The antibody covers a patch of helices and adjoining loops on an S-layer homology domain-containing protein from Paenibacillus sp. N3.4. VH lies against a helix that mixes nonpolar and charged side chains, while VL meets the following loop and a nearby aspartate. All structures and binding outcomes here come from computation, with nothing measured.

Target sequence: MIIDGSSHANATVTRAEFATMLVKALGLTLEGAPSFKDTKEHWAADAIATLKASGIINGYEDGTFKPNQIISRAEIVVMLSK

Starting antibody: VH: QVQLVQSGAEVKKPGSSVKVSCKASGGSINRFSISWVRQAPGQGLEWMGWILPFFGIANYAQKFQGRVIITADESSNTAYMELNSLKSEDTAVYYCAKDPGFGLFDPSLGPADAFDIWGQGTMVTVSS VL: DIVLTQTPLSLPVSLGDQASISCRSSQSLLRSNGNNYLHWYLQKPGQSPKLLIYKASNRFSGVPDRFSGSGSGTDFTLKISRVEAEDLGVYFCSQALSSSQITFGAGTKLELK

Predicted structure:
Amino acid sequence: MIIDGSSHANATVTRAEFATMLVKALGLTLEGAPSFKDTKEHWAADAIATLKASGIINGYEDGTFKPNQIISRAEIVVMLSK
Amino acid sequence: QVQLVQSGAEVKKPGSSVKVSCKASGGSINRFSISWVRQAPGQGLEWMGWILPFFGIANYAQKFQGRVIITADESSNTAYMELNSLKSEDTAVYYCAKDPGFGLFDPSLGPADAFDIWGQGTMVTVSS
Amino acid sequence: DIVLTQTPLSLPVSLGDQASISCRSSQSLLRSNGNNYLHWYLQKPGQSPKLLIYKASNRFSGVPDRFSGSGSGTDFTLKISRVEAEDLGVYFCSQALSSSQITFGAGTKLELK
């Protein structure tokens, strides 16, 4: 098991990956236009727009979402509390 | 590249249960969802449900609600589908498939539940 | 439930022919973001399905450009400009408008005359 990162179960995921999974977990229908300057052509744009339109996420004050940044469990808890 | 490898063929009697495994390699199952799709001989494809291992949440097609249990084991990077109360009409090839998640291979896919990687299939035969 | 109706169910061809396969949805698959949540798969004999086209018109990685998808709303078409032997098999459309209900068309078998 030395080479296996699964021992931490919470292997890092990006903010885009989390958004995509959250849309699916909540059963949301994909909607909305991209509203962050760094997600317009991102593969997760639809999911991110859907969460934004549903009031579940906000971006950073500079108008970005940072879709490829790794998300922590603490950030996940903050997103889910909304 | 992610690969999905399933357990071997099974022969079962009516009324019994089957549990098919789907082991992922080349990526953690926590980064995507795993769906189960079956195909009866000479028939089309039928979606059974999915699991999001990251959340530990499964969702089932209405037809299979109450008979199917989909689980995942993070330590072995493996998803499982268990189908209970087997009938002869459950004879089929059972596939696991992933939707796109983080993938270096095709970053243009989103959460559209398109299945980009499929396991090889597991034949389950239900006969007396 | 969203029903997908494929026509024809069997499509005999000669190699080099153009082929056209239809998928009709009982409900619109177009969302306000401009995307159609309709996908196409090919299942060759004895193999698992393989993704060809996602979101109606986007070719998946490695898919030859002789495959094209078109259509919007309820009517969708997959075209093969020049059929090759490796293209033979059963083509399925699928819809994934909501992840809580995923359905497939019955399939179109592309086979040699």
């Amino acid at each position: 098991m030395i080479i296996d990162g699964s021992s931490h179960a919470n292997a890092t995921v990006t903010r885009a990956e989390f958004a995509t999974m959250l849309v699916k977990a909540l059963g949301l229908t994909l909607e909305g236009a991209p509203s962050f300057k760094d997600t317009k052509e991102h593969w997760a744009a639809d999911a991110i727009a859907t969460l934004k339109a549903s009031g579940i996420i906000n971006g950073y004050e500079d108008g970005t979402f940072k879709p490829n940044q790794i998300i922590s469990r603490a950030e996940i808890v903050v997103m889910l509390s909304k | 590249q992610v690969q999905l490898v399933q357990s071997g063929a099974e022969v079962k009697k009516p009324g019994s249960s089957v549990k098919v495994s789907c082991k992922a390699s080349g990526g953690s199952i926590n980064r995507f969802s795993i769906s189960w799709v079956r195909q009866a001989p000479g028939q089309g494809l039928e979606w059974m449900g999915w699991i999001l291992p990251f959340f530990g949440i499964a969702n089932y097609a209405q037809k299979f609600q109450g008979r199917v249990i989909i689980t995942a084991d993070e330590s072995s990077n493996t998803a499982y589908m268990e189908l209970n109360s087997l009938k002869s009409e459950d004879t089929a090839v059972y596939y696991c498939a992933k939707d796109p998640g983080f993938g270096l291979f095709d970053p243009s896919l989103g959460p559209a539940d398109a299945f980009d990687i499929w396991g090889q299939g597991t034949m389950v035969t239900v006969s007396s | 439930d969203i029903v997908l109706t494929q026509t024809p169910l069997s499509l005999p061809v000669s190699l080099g022919d153009q082929a056209s396969i239809s998928c009709r949805s009982s409900q619109s698959l177009l969302r306000s973001n401009g995307n159609n949540y309709l996908h196409w798969y090919l299942q060759k004999p004895g193999q698992s399905p393989k993704l060809l086209i996602y979101k109606a018109s986007n070719r998946f990685s490695g898919v030859p450009d002789r495959f094209s998808g078109s259509g919007s709303g309820t009517d969708f078409t997959l075209k093969i400009s020049r059929v090759e032997a490796e293209d033979l098999g059963v083509y399925f459309c699928s819809q994934a408008l909501s992840s809580s209900q995923i359905t497939f068309g019955a399939g179109t078998k592309l086979e040699l005359k």

Numbering runs sequentially along each chain. Antibody residues are marked VH or VL, and unmarked residues belong to the target. Each variant is made from, and compared with, the template: the best design so far, initially the starting antibody.

## Variant 1: CDR-H2 and CDR-H3

What happens on changing VH tryptophan 50 to valine, aspartate 99 to tyrosine, glycine 101 to arginine and phenylalanine 102 to lysine?

Result: Predicted binding is weaker, and no reliable pose emerges. In the template, VH Trp50 rests against Lys24, VH Asp99 forms a salt bridge with it, and VH Phe102 lies against Glu17. Removing an acid and adding positive charges near Lys24 may be unfavorable, but no single mutation can be blamed.

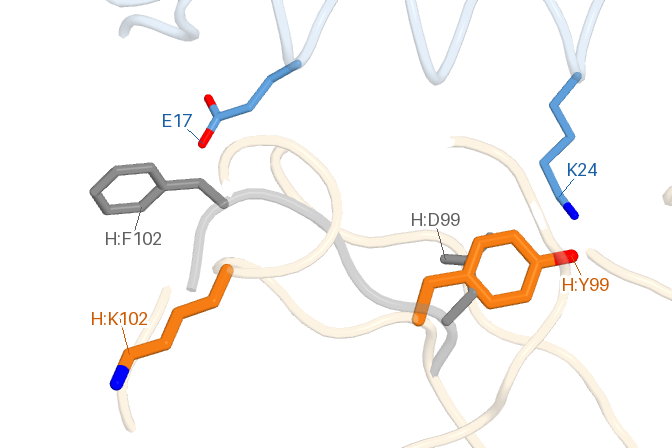
VH phenylalanine 102 to lysine and aspartate 99 to tyrosine, overlaid on the template's pose near Glu17 and Lys24, with old side chains gray, new ones orange and target residues blue. Dashes in these pictures mark polar contacts in a single prediction; some don't hold up in repeat predictions, and the text doesn't count them.

## Variant 2: three loops

How does the design fare with VH phenylalanine 54 to tyrosine, aspartate 99 to glycine and glycine 101 to lysine, plus VL serine 32 to glycine?

Result: It is predicted to bind more weakly, and its placement is uncertain. VH Phe54 normally sits among Val13, Phe18, Met21 and Ile76, nonpolar surroundings that may not suit a hydroxyl. The acid at VH 99 is again removed, offering another possible cause.

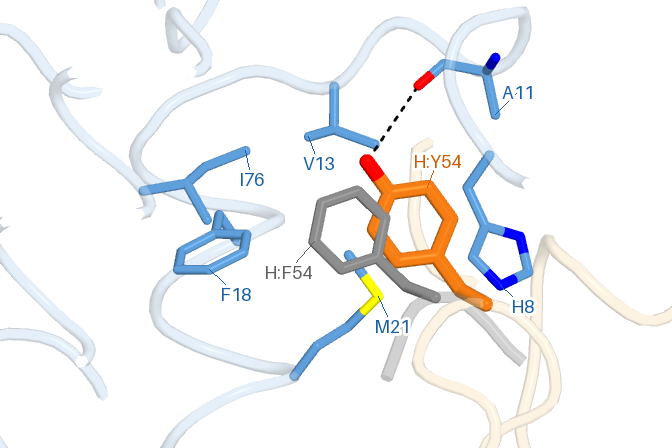
VH phenylalanine 54 to tyrosine, with Val13, Phe18, Met21 and Ile76.

## Variant 3: CDR-H1 and CDR-L1

What about VH asparagine 30 to tryptophan, arginine 31 to phenylalanine and serine 33 to tyrosine, with VL asparagine 35 to histidine?

Result: Modelled binding weakens, leaving no trustworthy pose. In the template, VH Arg31 pairs with Glu17, VH Ser33 touches Lys24, and VL Asn35 hydrogen-bonds to Asp46. Three aromatic rings might crowd CDR-H1, though altered polar contacts could matter as much.

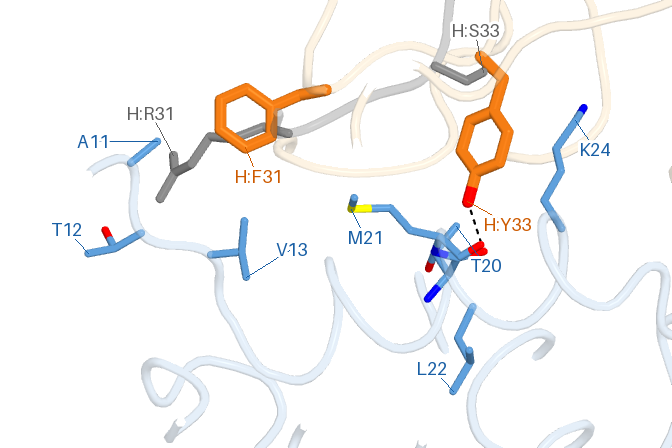
VH serine 33 to tyrosine and arginine 31 to phenylalanine, near Val13, Met21 and Lys24.

## Variant 4: VL position 98

What does VL serine 98 to asparagine do?

Result: Predicted binding is essentially unchanged. The serine only grazes Gly27, whereas the longer amide hydrogen-bonds to the Gly27 backbone and to Thr29. Meanwhile VL Ser99 loses its bond to the Lys24 backbone, so gain and loss may cancel. The template stays.

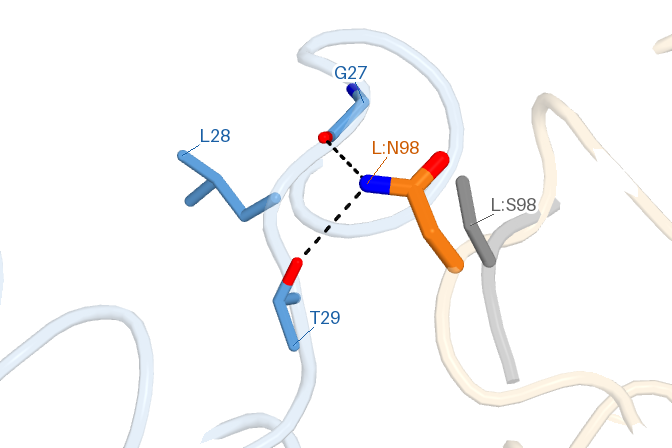
VL serine 98 to asparagine, beside Gly27, Leu28 and Thr29.

## Variant 5: three loops

What follows from VH phenylalanine 55 to tyrosine, glycine 101 to serine and phenylalanine 102 to serine, with VL leucine 97 to isoleucine?

Result: The prediction is weaker binding, without a dependable pose. The template's VH Phe55 nestles against Phe18, Met21, Leu22 and Ala25, where a hydroxyl could be costly to bury. Serine at VH 102 also removes the ring that covers Glu17. These effects cannot be separated.

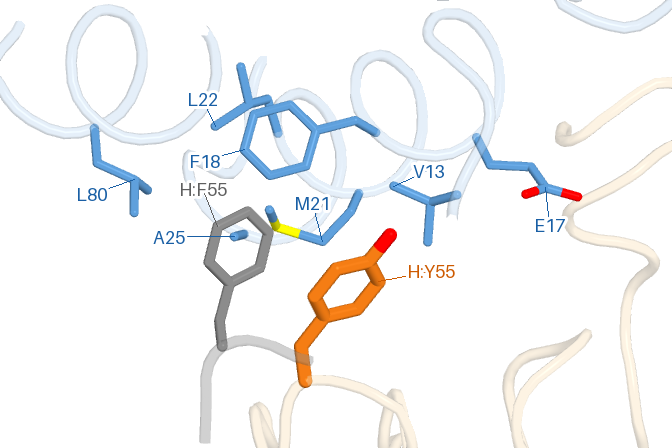
VH phenylalanine 55 to tyrosine, with Phe18, Met21, Leu22 and Ala25.

## Variant 6: VH position 31

What is the effect of VH arginine 31 to aspartate?

Result: This mutation alone weakens predicted binding, and the complex cannot be modelled with confidence. The arginine forms a salt bridge with Glu17. Aspartate would put a negative charge near that acid, plausibly turning attraction into repulsion.

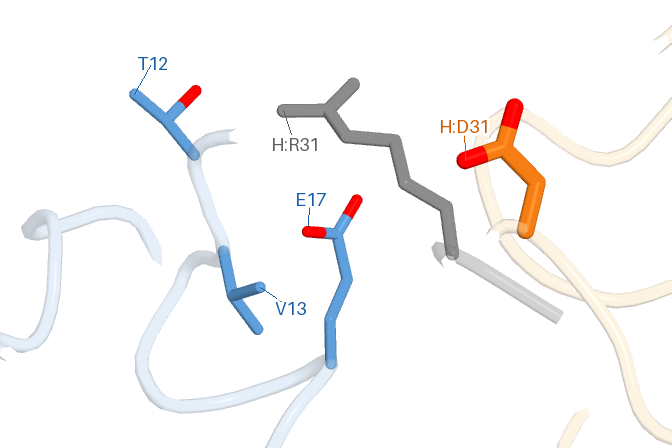
VH arginine 31 to aspartate, near Thr12, Val13 and Glu17.

## Variant 7: VH position 52

How does VH leucine 52 to valine compare?

Result: Computed binding holds about level, and the template is kept. Leucine touches Met21, Lys24 and Ala25, while the shorter valine keeps Met21 and Lys24. VL Ser99 also loses its bond to the Lys24 backbone. A smaller nonpolar side chain seems adequate here.

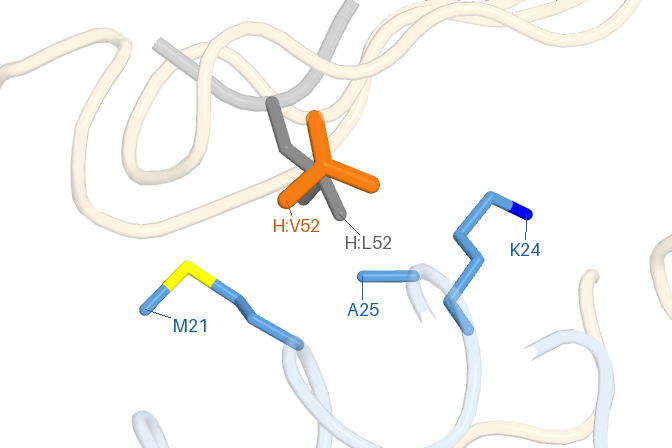
VH leucine 52 to valine, against Met21, Lys24 and Ala25.

## Variant 8: three loops

What comes of VH leucine 52 to phenylalanine, glycine 110 to phenylalanine and aspartate 113 to tyrosine, with VL tyrosine 37 to lysine?

Result: Binding is predicted to be weaker, with no credible pose. VH 52 lies against the helix, where a ring may not fit. The mutations also remove VH Asp113, which pairs with Lys24, and VL Tyr37, which touches Leu30 and hydrogen-bonds to Asp46. Which change matters is unresolved.

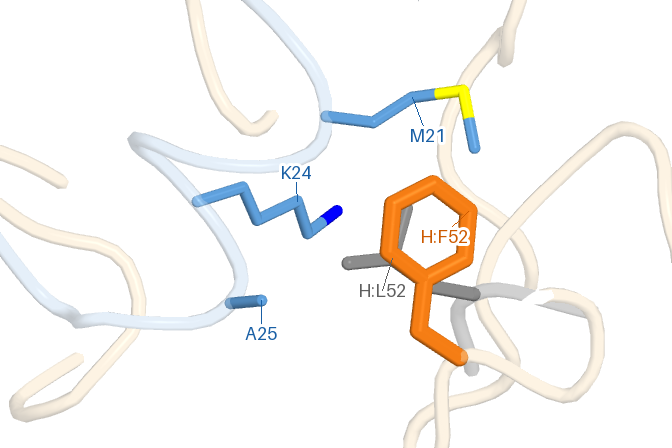
VH leucine 52 to phenylalanine, with Met21, Lys24 and Ala25.

## Variant 9: CDR-H2 and CDR-H3

What if VH takes isoleucine 57 to leucine, glycine 101 to leucine, leucine 109 to tyrosine and proline 111 to aspartate?

Result: Predicted binding hardly moves, so the template stands. VH Leu57 sits more firmly on Ala25 and VH Leu101 reaches Met21 and Lys24, while VH Tyr109 finds no lasting partner. VH Asp111 keeps the proline's contact with Leu30 but gives up Thr20 and Ala47, and brings a like charge near Asp46. VH Leu52 also leaves Met21. The added packing may offset these costs.

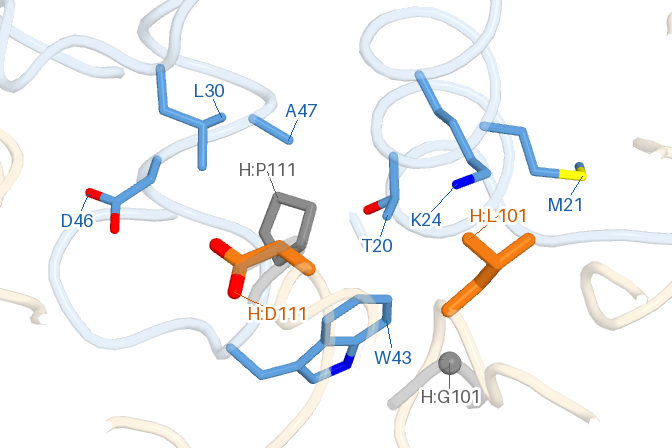
VH proline 111 to aspartate and glycine 101 to leucine, near Met21, Lys24, Leu30 and Asp46.

## Variant 10: VH position 113

What happens with VH aspartate 113 to phenylalanine?

Result: Predicted binding is stronger, and this variant becomes the template. The salt bridge to Lys24 gives way to a ring resting on Leu30, a contact VH Pro111 gives up. VL Leu97 gains a backbone-to-backbone hydrogen bond with Leu30. Covering this leucine appears to be worth more than the lost charge pair, perhaps because VH Asp99 remains available to Lys24.

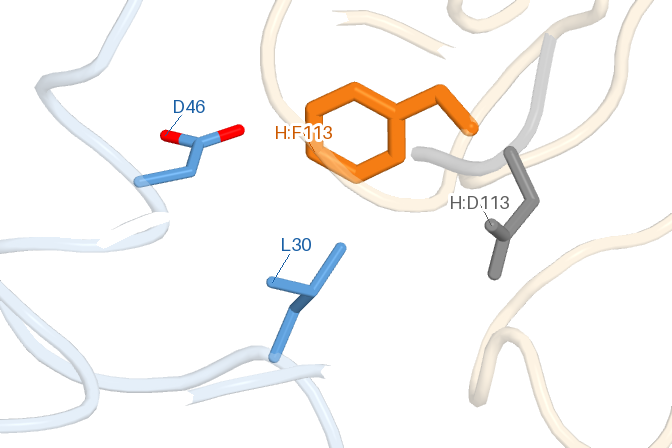
VH aspartate 113 to phenylalanine near Leu30 and Asp46, with the old antibody overlaid on the new pose.

## Variant 11: three loops

How do VH asparagine 30 to leucine, leucine 52 to histidine and proline 53 to threonine fare alongside VL tyrosine 37 to glutamate?

Result: Predicted binding is far weaker, and no convincing pose is found. Histidine brings a polar ring where VH Leu52 touches Met21, Lys24 and Ala25. Glutamate replaces a hydrogen-bond partner of Asp46 with a potentially repelling charge. VH Pro53 has no stable target contact but may shape its loop. Any of these could contribute.

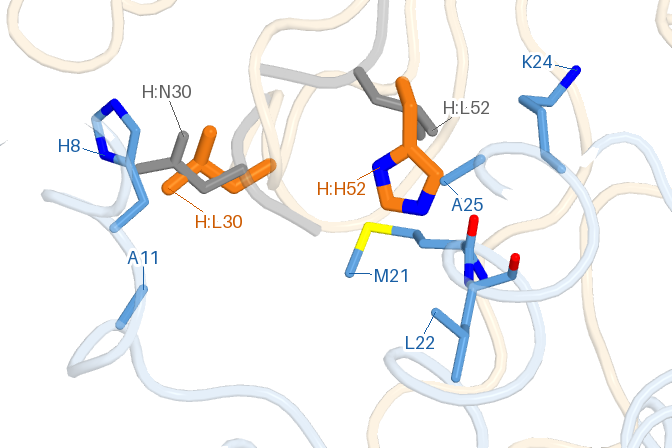
VH leucine 52 to histidine and asparagine 30 to leucine, overlaid on the template's pose near Ala11, Met21, Lys24 and Ala25.

## Variant 12: VL position 33

What does VL asparagine 33 to tyrosine do?

Result: Modelled binding is weaker. The asparagine lies against Gly32, whereas the larger tyrosine reaches Lys40 and Ala45. Across the interface, VH Phe54 loses touch with Ala11. The ring may be hard to accommodate in this template, though the contacts do not clearly explain the decline.

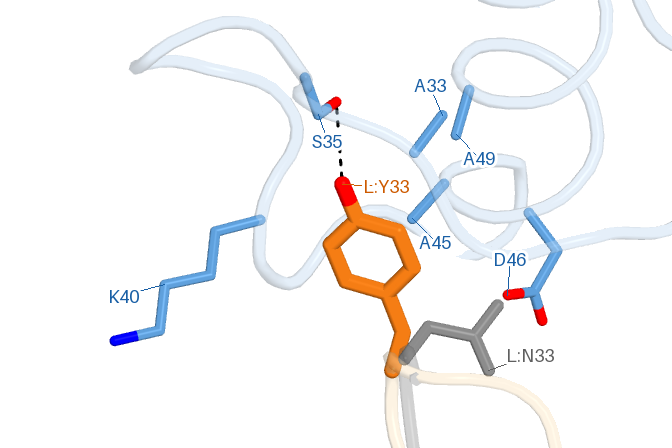
VL asparagine 33 to tyrosine near Lys40, Ala45 and Asp46, with the old antibody overlaid on the new pose.

## Variant 13: VL position 31

And VL arginine 31 to leucine?

Result: Weaker binding is predicted. The arginine's hydrogen bond to the Leu30 backbone is replaced by packing against Leu30, Glu31 and Asp46. VL Ser32 and VL Asn33 gain hydrogen bonds and VH Phe102 reaches Met21, but VL Lys55 loses its salt bridge to Asp46 and VH Phe54 leaves Ala11. This acidic stretch probably suits a positive hydrogen-bond donor better than a hydrocarbon.

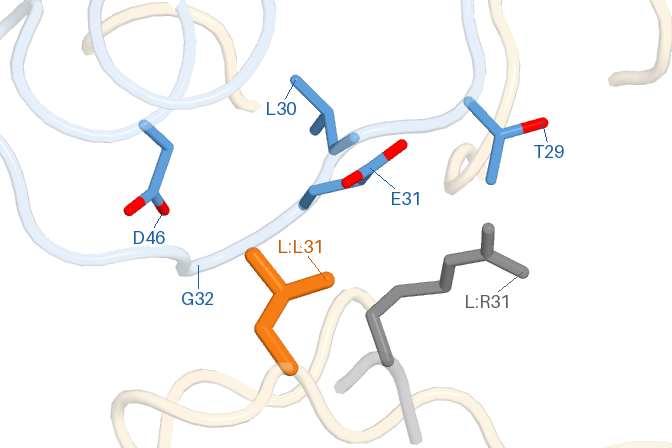
VL arginine 31 to leucine, beside Leu30, Glu31 and Asp46.

## Variant 14: three loops

What follows from VH tryptophan 50 to asparagine and leucine 52 to valine, with VL asparagine 33 to tyrosine and serine 99 to glycine?

Result: Predicted binding is far stronger, making this the new template. The pose shifts. VH Asn50 and VL Gly99 only brush Lys24, which their predecessors pressed against, and VH Val52 touches Lys24 and Ala25 but not Met21. VL Tyr33 lies on Lys40, Glu41 and Ala45.

Elsewhere, VH Ser33 hydrogen-bonds to Lys24, VH Asn59 bonds to the Ala25 backbone, and VH Phe55 reaches Leu80. VH Arg31 loses its salt bridge to Glu17, and VH Phe54 leaves Ala11 and Val13. Smaller side chains around Lys24 may let the antibody settle differently. The credit belongs to the combination, since neither the valine nor the tyrosine helps alone on earlier templates.

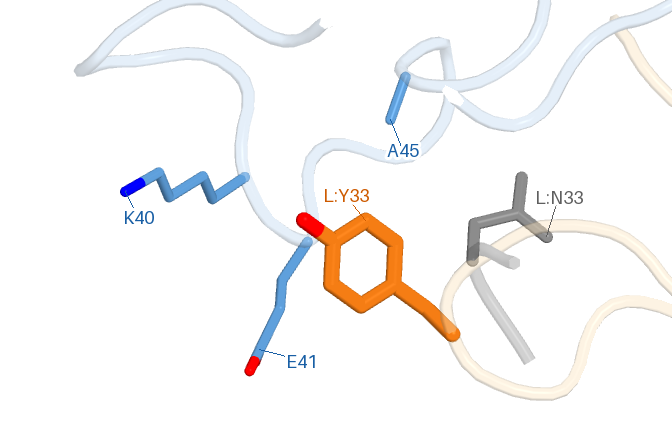
VL asparagine 33 to tyrosine near Lys40, Glu41 and Ala45, with the old antibody overlaid on the new pose.

## Variant 15: VH position 105

What is the effect of VH phenylalanine 105 to methionine?

Result: Computed binding stays much the same, as does the template. Neither side chain makes lasting contact with the target, which probably explains the indifference.

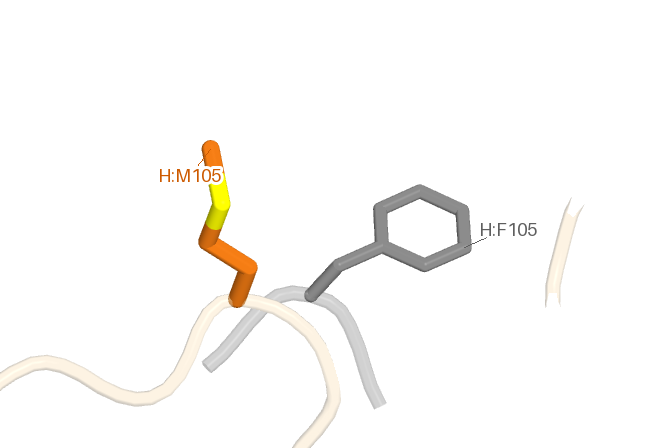
VH phenylalanine 105 to methionine, with no target residue close enough to draw.

## Variant 16: three loops

What about VH arginine 31 to serine, phenylalanine 102 to proline and phenylalanine 113 to tryptophan, with VL serine 100 to threonine?

Result: Predicted binding weakens. VH Ser31 loses the arginine's glancing contacts, while VH Pro102 keeps the same partners as the phenylalanine. VH Trp113 retains Lys24 and Leu30 but trades Thr20 for Val23. VL Thr100 touches Gly27 instead of bonding to the Lys24 backbone, and VH Ser33 loses its Lys24 bond too. These lost bonds may outweigh a new contact between VH Phe105 and Trp43.

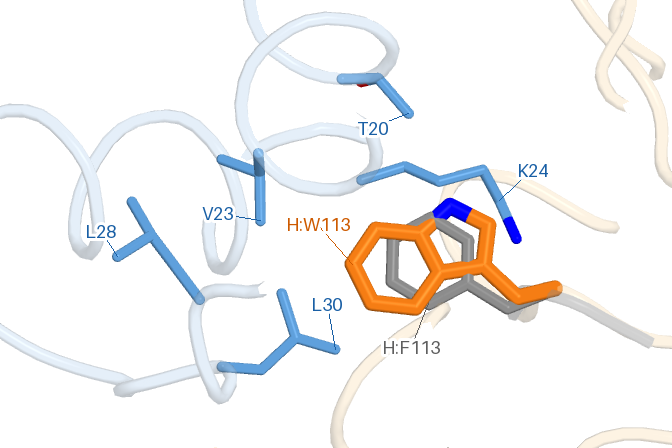
VH phenylalanine 113 to tryptophan, among Thr20, Val23, Lys24 and Leu30.

## Variant 17: CDR-H3 and CDR-L1

What comes of VH phenylalanine 102 to methionine, proline 107 to lysine and serine 108 to asparagine, with VL tyrosine 33 to asparagine?

Result: The variant is predicted to bind more weakly. VH Met102 still touches Val13, Glu17 and Met21, and VH Lys107 still meets Trp43, but VH Asn108 makes no steady contact. VL Asn33 exchanges the tyrosine's packing for hydrogen bonds to Gly32 and Asp46. VL Asn35 also bonds to Asp46, and VH Phe55 gains Ile3, while VH Phe113 loses Thr20. Lost aromatic packing or a looser CDR-H3 could be responsible, but the contacts do not settle it.

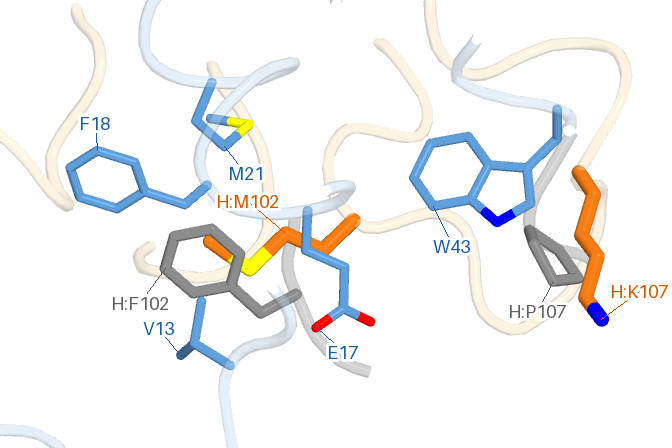
VH phenylalanine 102 to methionine and proline 107 to lysine, near Val13, Glu17, Met21 and Trp43.

## The overall best design

Variant 14 is the best, with far stronger predicted binding than the starting antibody and a moderately confident modelled interface. It carries VH tryptophan 50 to asparagine, leucine 52 to valine and aspartate 113 to phenylalanine, with VL asparagine 33 to tyrosine and serine 99 to glycine.

Final antibody: VH: QVQLVQSGAEVKKPGSSVKVSCKASGGSINRFSISWVRQAPGQGLEWMGNIVPFFGIANYAQKFQGRVIITADESSNTAYMELNSLKSEDTAVYYCAKDPGFGLFDPSLGPAFAFDIWGQGTMVTVSS VL: DIVLTQTPLSLPVSLGDQASISCRSSQSLLRSYGNNYLHWYLQKPGQSPKLLIYKASNRFSGVPDRFSGSGSGTDFTLKISRVEAEDLGVYFCSQALSGSQITFGAGTKLELK

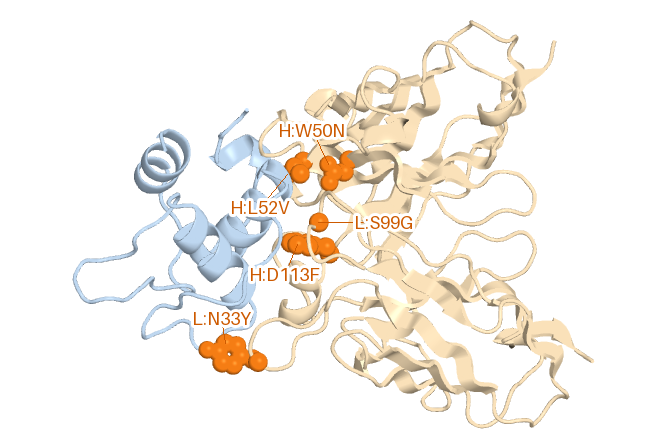
The whole final complex, with the target pale blue, the antibody pale orange and side chains that differ from the start as orange spheres.

## What the target wants

The predictions favor nonpolar cover for the helix bearing Phe18, Met21, Leu22 and Ala25, supplied by VH Phe54, VH Phe55 and a compact VH Val52. VH Phe102 covers Val13, Glu17 and Met21, and VH Pro107 and VH Pro111 meet Trp43. Leu30 favors a nonpolar partner, with phenylalanine at VH 113 the one mutation that improves predicted binding alone.

Lys24 is best served by an acid at VH 99, hydrogen bonds from VH Ser33 and VL Ser100, and, apparently, small residues at VH 50 and VL 99. The Leu30 backbone and Asp46 favor polar partners: VL Arg31 for the former, and VL Ser32 and VL Tyr37 for the latter. Tyrosine at VL 33 is favored only in combination with other mutations.

The clearest things to avoid are aspartate at VH 31, near Glu17, and leucine at VL 31. Hydroxyls on the VH 54 and VH 55 rings, rings at VH 52, charges at VL 37 and removal of VH Asp99 are also suspect, although each appears only alongside other mutations.